The target was an HTH marR-type domain-containing protein.

Target sequence: MARHPTKIVSSEHLVSEECTELSELEYALIMAGNAFNRWMVRCMSAAGEKDMTAIEVSLLHHVSHRERRKKLADICFVLNIEDTHVATYALKKLVARGYVTSEKNGKEVFFSATDAGRALCDRYREVRESCLIATLRESGLTSQQIGEAAQLMRNASGLYDTAARAAASL

Starting nanobody, numbered sequentially along the chain: QVQLVESGGGLVQAGGSLRLSCAASGFTSSILKTAWFRRAPGKEREFVAAIYAKGGYTFYTDSVKGRFTISRDHAKNTVSLQMNSLRPEDTAVYYCATLLEKEYDPYWGQGTRVTVSA

In silico complex, binder last:
Amino acid sequence: MARHPTKIVSSEHLVSEECTELSELEYALIMAGNAFNRWMVRCMSAAGEKDMTAIEVSLLHHVSHRERRKKLADICFVLNIEDTHVATYALKKLVARGYVTSEKNGKEVFFSATDAGRALCDRYREVRESCLIATLRESGLTSQQIGEAAQLMRNASGLYDTAARAAASL
Amino acid sequence: QVQLVESGGGLVQAGGSLRLSCAASGFTSSILKTAWFRRAPGKEREFVAAIYAKGGYTFYTDSVKGRFTISRDHAKNTVSLQMNSLRPEDTAVYYCATLLEKEYDPYWGQGTRVTVSA
Repeated sequence: MARHPTKIVSSEHLVSEECTELSELEYALIMAGNAFNRWMVRCMSAAGEKDMTAIEVSLLHHVSHRERRKKLADICFVLNIEDTHVATYALKKLVARGYVTSEKNGKEVFFSATDAGRALCDRYREVRESCLIATLRESGLTSQQIGEAAQLMRNASGLYDTAARAAASL
Repeated sequence: QVQLVESGGGLVQAGGSLRLSCAASGFTSSILKTAWFRRAPGKEREFVAAIYAKGGYTFYTDSVKGRFTISRDHAKNTVSLQMNSLRPEDTAVYYCATLLEKEYDPYWGQGTRVTVSA
């Protein structure tokens, strides 16, 4: 039984007969990930902060979400950050810039957005509306396609987390 | 409202076993993943193990690999942590956390205490 010989593959050495589409997904994740990180940095730069890294942008938005303080463990669990030192370092930078505050309650540290942090997130949202949402309206992408892609990405997280653990055991 | 209730903690001698359970109720949407975390005295909460709802994929921190097994009983809507070959350094309060699809704040249980004596 012949497989589809006219299939376009981006990484021939990674093609598996079990699922030839997996190498295409992985390449798409690399391309989309790089573009998304660049977007976050550029959007924040237009909002007023030129030197913020993608992870700092992500953490600021997450800490600002729902106007309630968050523990480091909550943040890392939701954002799928395995190395807590990466999150801690970025949060410390946000505190030093005046966008996030920390407070101790017993042995735990909580983080929340300051007024300045919330104002920066509001400016980010305005840039996003004028640059990304306007572009989306003209792209031909449907809400259904975007929703299906989001679901696939959530499912893929479990697949790759498990595979990465297995590889670490070799 | 979503509620998570841990059970199964207790006092056990080193080398022994315990089985923790996390019963979940009140779902408003599909579960993405459920995890166990633990907090030893004087330390921050740390990740132990997770299970994804789709595919049943599991993930463990290095220090518990081979000794702990996370599992899900879909019919009873519970997630369990089988802890074997327990060591004193496993002493902690163990928490269940569940992240739902399309939500960005996890739900946490109250915790169940595990004490492992030498």

All structures and binding effects were computed rather than measured, and they may be mistaken.

Trial 1 changed T to L at position 58 in the binder's CDR2, where the backbone had hydrogen bonded to target T162. The result was a comparable predicted binder and was not kept. L58 only grazed T162, while binder E101 gained packing against target R154. The threonine side chain probably contributed little.

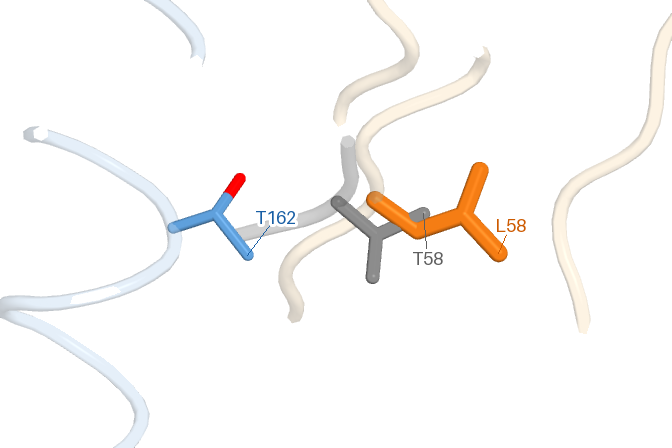
T to L at position 58 beside target T162, with the old side chain gray, the new one orange and target residues blue. These views use one predicted model apiece and draw its polar contacts as dashes; a bond that most other predictions lack is treated as absent in the text.

Trial 2 combined K to M at position 33 in CDR1 with A to M at position 97 in CDR3. Both original residues lay against target F77, and K33 also hydrogen bonded to the F77 backbone and to target N80. This was a far poorer predicted binder. It could not be placed reliably on the target. Methionine cannot replace lysine's hydrogen bonds, a plausible cause, although neither mutation was tested alone.

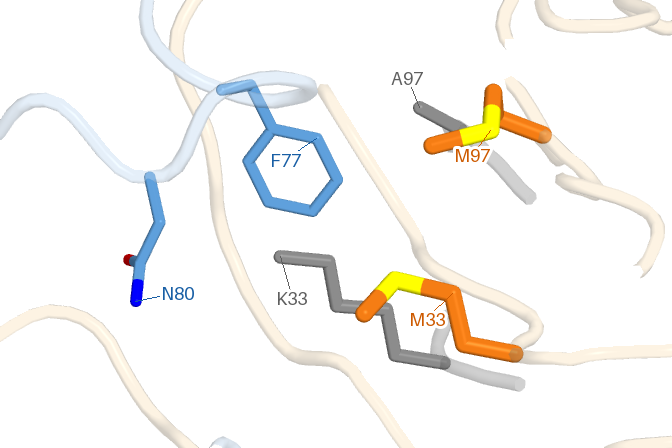
K to M at position 33 and A to M at position 97, with target F77 and N80.

Trial 3 changed Y to D at position 104 in CDR3, where the tyrosine had rested on target V78. The mutation gave a poorer predicted binder, with no dependable bound arrangement. A short, charged side chain was probably a poor substitute for a ring against valine.

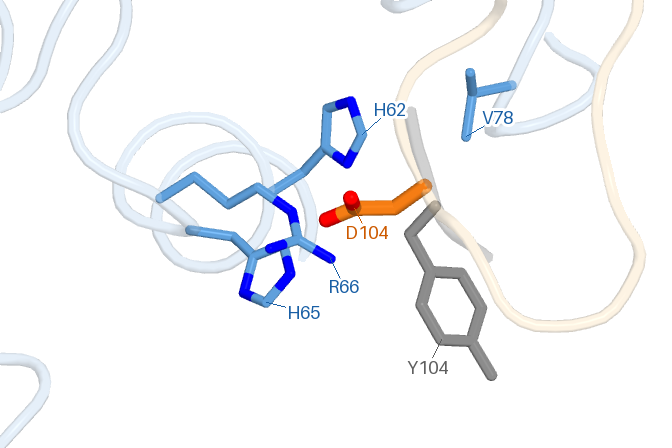
Y to D at position 104, with target H62, H65, R66 and V78.

Trial 4 made two CDR2 mutations, Y to W at position 52 and K to V at position 54, along with Y to D at position 104. Y52 had packed against target S157 and G158 and hydrogen bonded to D161, while K54 and Y104 had touched target N155 and V78, respectively. The combination was a poorer predicted binder, and its placement was uncertain. D104, already unfavorable alone, may have been enough to explain this.

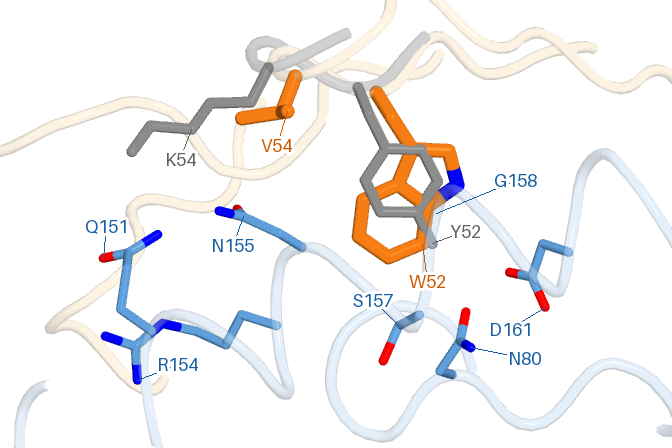
Y to W at position 52 and K to V at position 54, with target N155, S157, G158 and D161.

Trial 5 changed Y to G at position 52, T to N at position 58 and F to T at position 59. These CDR2 residues had met one target helix, Y52 at S157, G158 and D161, T58 at T162, and F59 at R165. A far poorer predicted binder resulted, without a trustworthy model of the complex. Removing both rings probably stripped away much of the surface covering that helix.

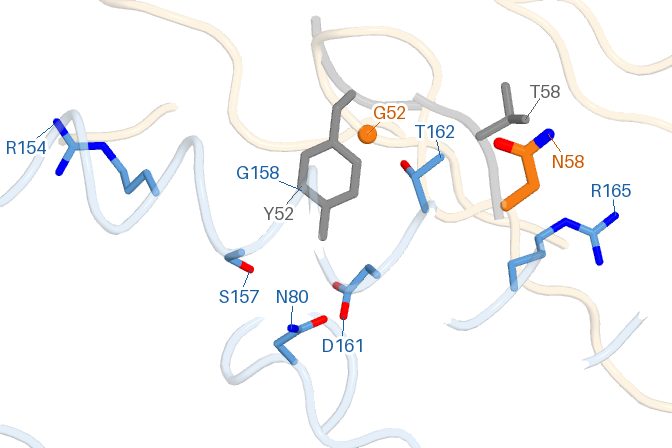
Y to G at position 52 and T to N at position 58, with target S157, G158, D161 and T162.

Trial 6 changed Y to I at position 57, whose ring had covered target G158, L159 and T162. This single mutation made a far poorer predicted binder. No reliable contacts could be assigned. Glycine leaves a shallow patch on a helix, which a flat ring may fit better than branched isoleucine.

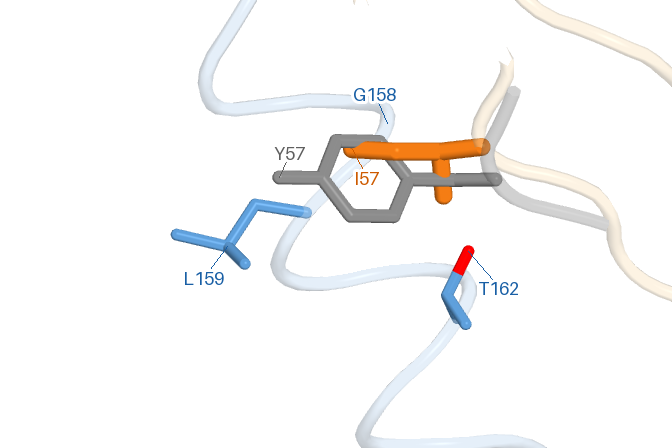
Y to I at position 57, with target G158, L159 and T162.

Trial 7 changed E to D at position 101, a CDR3 residue in marginal contact with target R154. The predicted binder was neither better nor poorer, so the starting design stayed. D101 formed a salt bridge with R154, and binder F59 reached target E82. The cost of removing water from the charges may have offset their attraction.

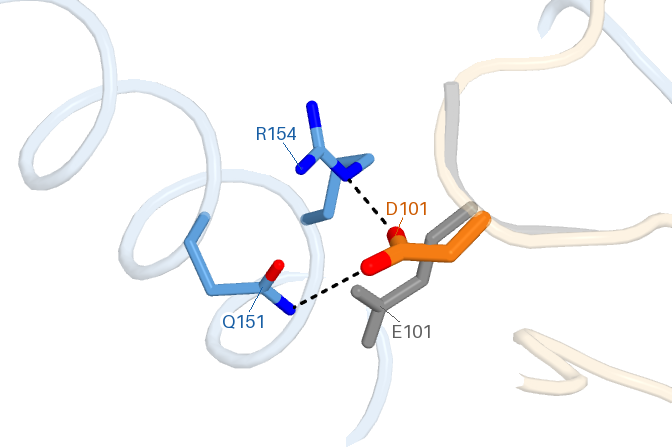
E to D at position 101, with target Q151 and R154.

Trial 8 changed Y to D at position 107 in CDR3, where the tyrosine had no lasting target contact. The variant was a better predicted binder and became the best design so far. D107 had no steady partner either, but binder E103 gained a salt bridge with target R66, and the binder's framework residues R45 and W108 packed against target K71. Binder R39 lost its salt bridge with target E108. Direct contacts did not explain the gain, though extra negative charge may have suited the basic target loop around R66.

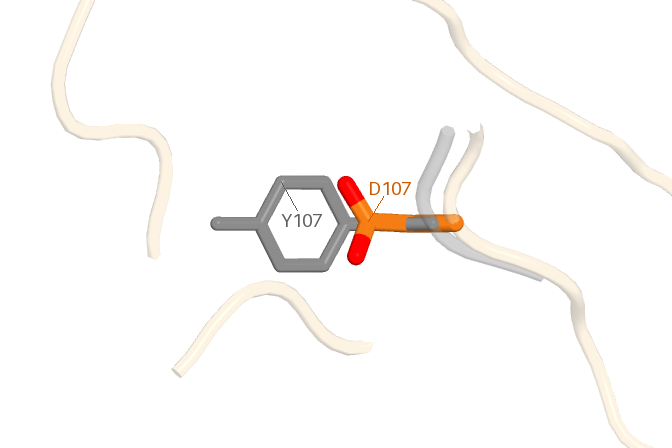
Y to D at position 107, with no target residue close enough to be drawn.

Trial 9 paired T to V at position 58 with D to I at position 105. In the best design so far, T58 had no stable contact, whereas D105 formed salt bridges with target R66 and K70 and lay against R68. The pair produced a poorer predicted binder. The V58 backbone hydrogen bonded to target T162, and I105 touched the same basic residues without balancing their charge. Those lost salt bridges were the likeliest cost, alongside reduced framework packing at target K71 and A73.

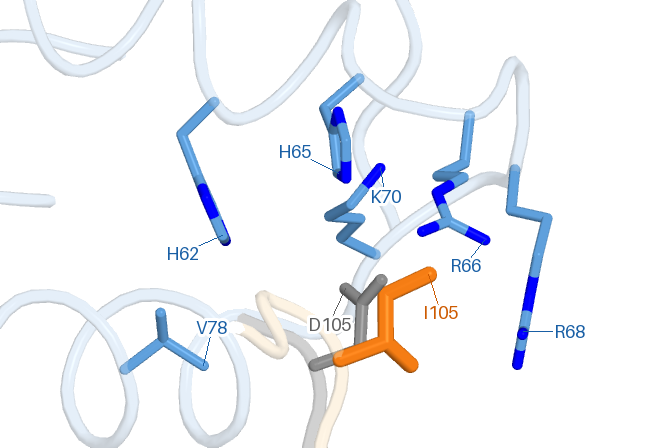
D to I at position 105, with target R66, R68 and K70.

Trial 10 changed Y to F at position 57 and P to V at position 106. Y57 had been resting on target T162, and P106 on target D74, F77 and V78. Together they made a better predicted binder, and both were carried forward. F57 covered target G158, L159 and T162, V106 retained D74 and F77, and binder Y104 gained packing and a hydrogen bond at target R154. Set beside the isoleucine result, this suggested that position 57 needed its ring but not its hydroxyl, although neither mutation could be credited separately.

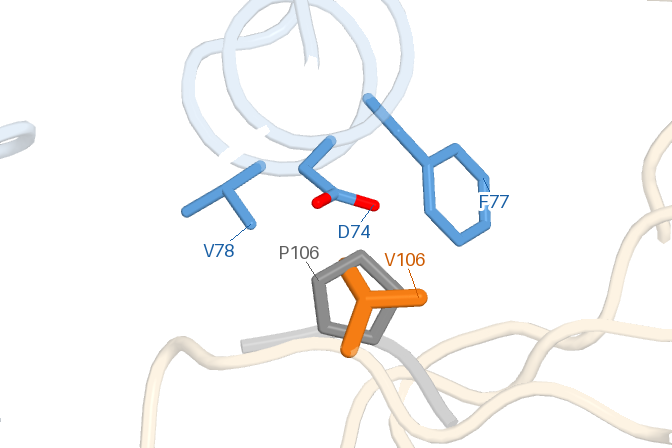
P to V at position 106, with target D74, F77 and V78.

Trial 11 changed Y to R at position 52 and F to Y at position 59. Y52 had contacted target S157, G158 and D161, and F59 had packed against target E82, D161 and R165. The design was a poorer predicted binder than the best design so far. R52 made a salt bridge with D161 and hydrogen bonds to S157 and the target R154 backbone, but Y59 kept only R165. The new polar contacts may not have repaid the lost aromatic packing.

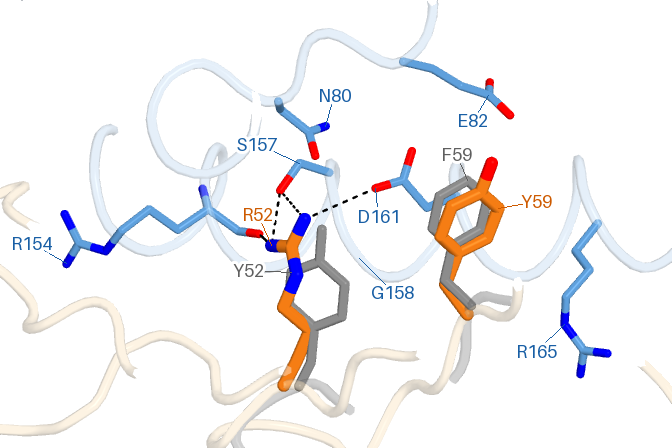
Y to R at position 52 and F to Y at position 59, with target E82, R154, S157, D161 and R165.

Trial 12 combined K to V at position 54 with Y to D at position 104. K54 had touched target N155, while Y104 now had packing and a hydrogen bond at target R154 and a backbone hydrogen bond to target H65. A poorer predicted binder emerged. V54 still touched N155, and D104 formed a salt bridge with target R66. As in trial 3, losing the tyrosine was the probable cost.

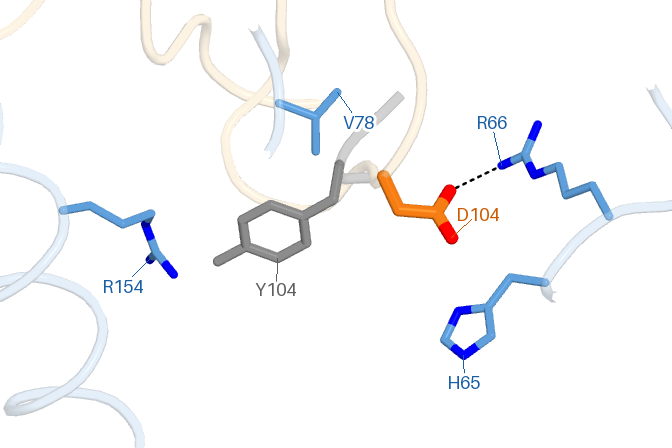
Y to D at position 104, with target H65, R66, V78 and R154.

Trial 13 paired K to V at position 54 with K to G at position 102. The first lysine had lain against target N155, and the second had only brushed target R154. This gave a poorer predicted binder. V54 held its contact, G102 had no persistent partner, and binder Y52 lost its packing against target S157. Glycine may have loosened CDR3, but the contacts did not settle the cause.

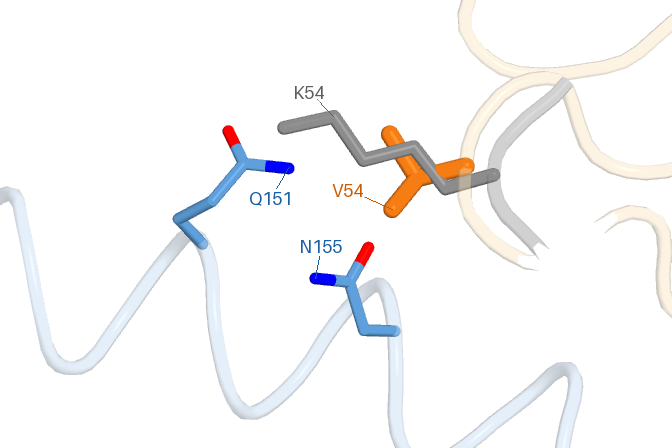
K to V at position 54, with target Q151 and N155.

Trial 14 changed Y to H at position 52, E to Q at position 103 and D to Q at position 105. Y52 had engaged target S157, G158 and D161, the E103 backbone had bonded to target H65, and D105 had touched target R66 and formed a salt bridge with R68. The predicted binder was poorer. H52 kept only G158, Q103 preserved the backbone bond, and Q105 hydrogen bonded to R66. Losing the D161 hydrogen bond and the R68 salt bridge could both have contributed.

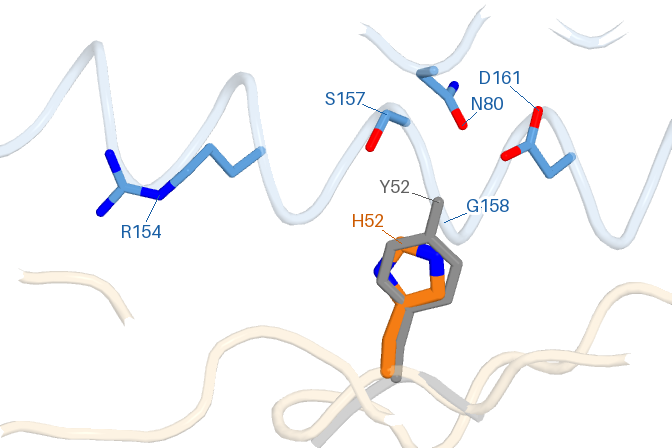
Y to H at position 52, with target S157, G158 and D161.

Trial 15 changed L to V at position 99 and D to E at position 105. L99 had spanned target F77 and V78, and D105 had met target R66 and R68. These conservative mutations yielded a poorer predicted binder. V99 reached only F77, while E105 packed against target H65, R66 and R68 and moved its salt bridge to K70. Side-chain length therefore appeared to matter at one or both positions.

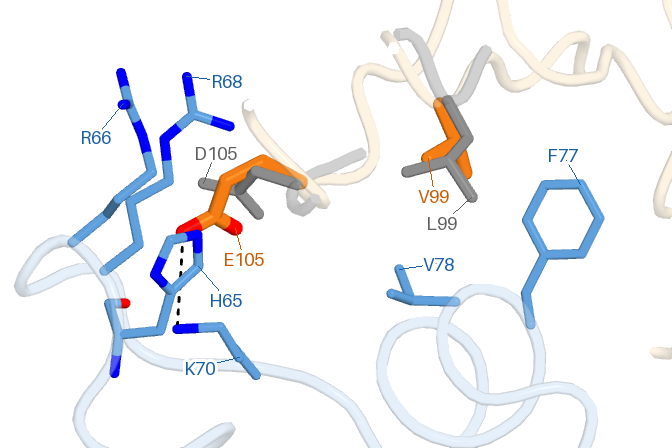
D to E at position 105 and L to V at position 99, with target R66, R68, K70, F77 and V78.

Trial 16 changed T to N at position 58 and V to S at position 106. The T58 backbone had bonded to target T162, and V106 had rested on target D74 and F77. The variant was about as good a predicted binder and was not adopted. N58 hardly reached T162, while S106 kept F77 and hydrogen bonded to D74 and, through its backbone, to target R68. Position 106 seemed to border both polar and nonpolar surface, tolerating either chemistry.

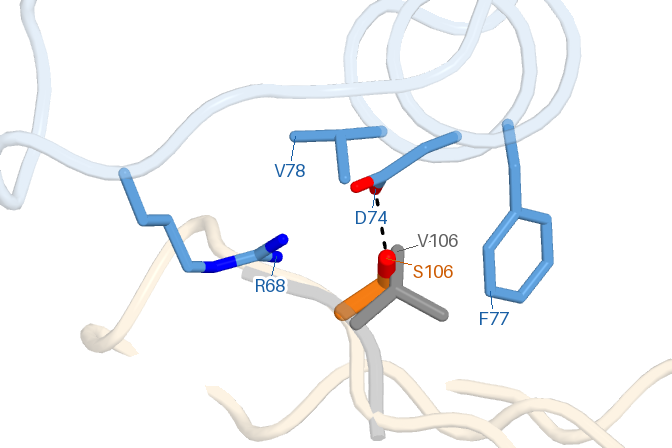
V to S at position 106, with target R68, D74, F77 and V78.

Trial 17 changed L to F at position 32, K to V at position 54 and A to L at position 97. L32 had packed against target R154 and K54 against target N155, while A97 now scarcely met target F77. This better predicted binder became the best design so far. F32 and V54 kept the same partners, L97 packed against target D74 and F77, and the binder's E101 backbone gained a hydrogen bond to R154. Leucine may have filled space beside F77, and phenylalanine may have offered arginine a broader face, but neither effect was isolated.

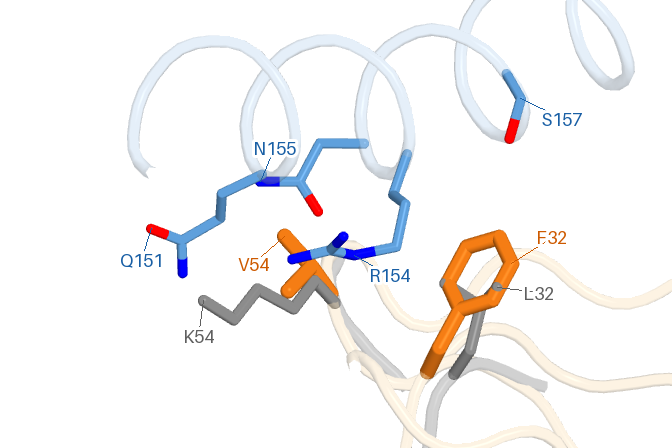
L to F at position 32 and K to V at position 54, with target Q151, R154, N155 and S157.

Trial 18 changed E to M at position 101, which by then held target R154 through packing, a salt bridge and a backbone hydrogen bond. The mutation produced a better predicted binder and was kept. M101 gave up the salt bridge, preserved the other interactions and also packed against target Q151. Elsewhere, binder E44 reached target E108 and V109, and binder F57 lost target G158 and L159. Together with the neutral aspartate result, this suggested that packing mattered more here than charge.

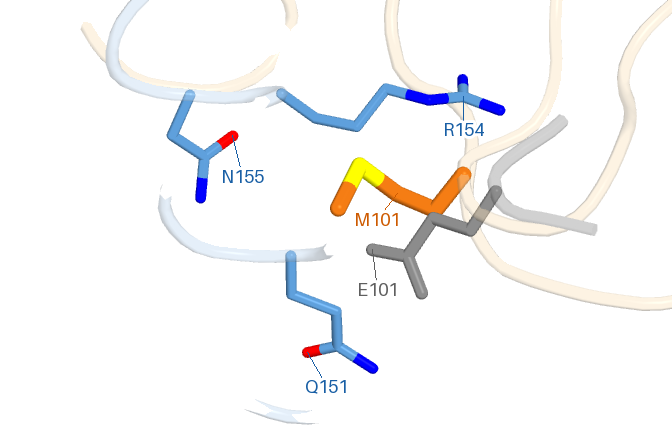
E to M at position 101, with target Q151, R154 and N155.

The trial 18 design was the best overall and a far better predicted binder than the start, with a confidently modelled interface. It carried the new residues F32, V54, F57, L97, M101, V106 and D107.

Final sequence: QVQLVESGGGLVQAGGSLRLSCAASGFTSSIFKTAWFRRAPGKEREFVAAIYAVGGFTFYTDSVKGRFTISRDHAKNTVSLQMNSLRPEDTAVYYCLTLLMKEYDVDWGQGTRVTVSA

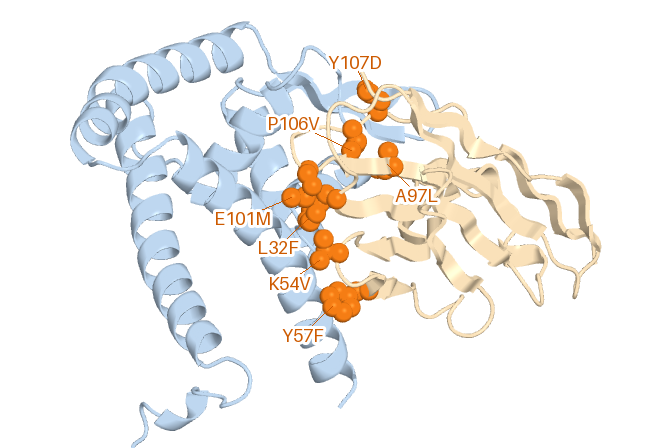
The final complex, with the target pale blue, the binder pale orange and side chains that differ from the start as orange spheres.

The predictions favored a binder that matched three target surfaces. Around target F77, they favored nonpolar packing from binder A35, F37, L97 and L99, with K33 bonding to the target backbone and W108 to target D74. Along the target helix from Q151 to R165, they favored tyrosine at binder position 52, aromatic rings at 57 and 59, and packing against target R154 from F32 and M101. At the target's basic R66, R68 and K70, they favored aspartates at binder positions 105 and 107, both of which formed salt bridges in the final model.

Binder positions 58 and 106 appeared tolerant, and the value of V54 remained unresolved. The predictions most directly disfavored isoleucine at 57 and aspartate at 104. On the weaker evidence of combined mutations, they also argued against replacing K33, Y52, F59 or D105, shortening L99, or placing glycine at 102.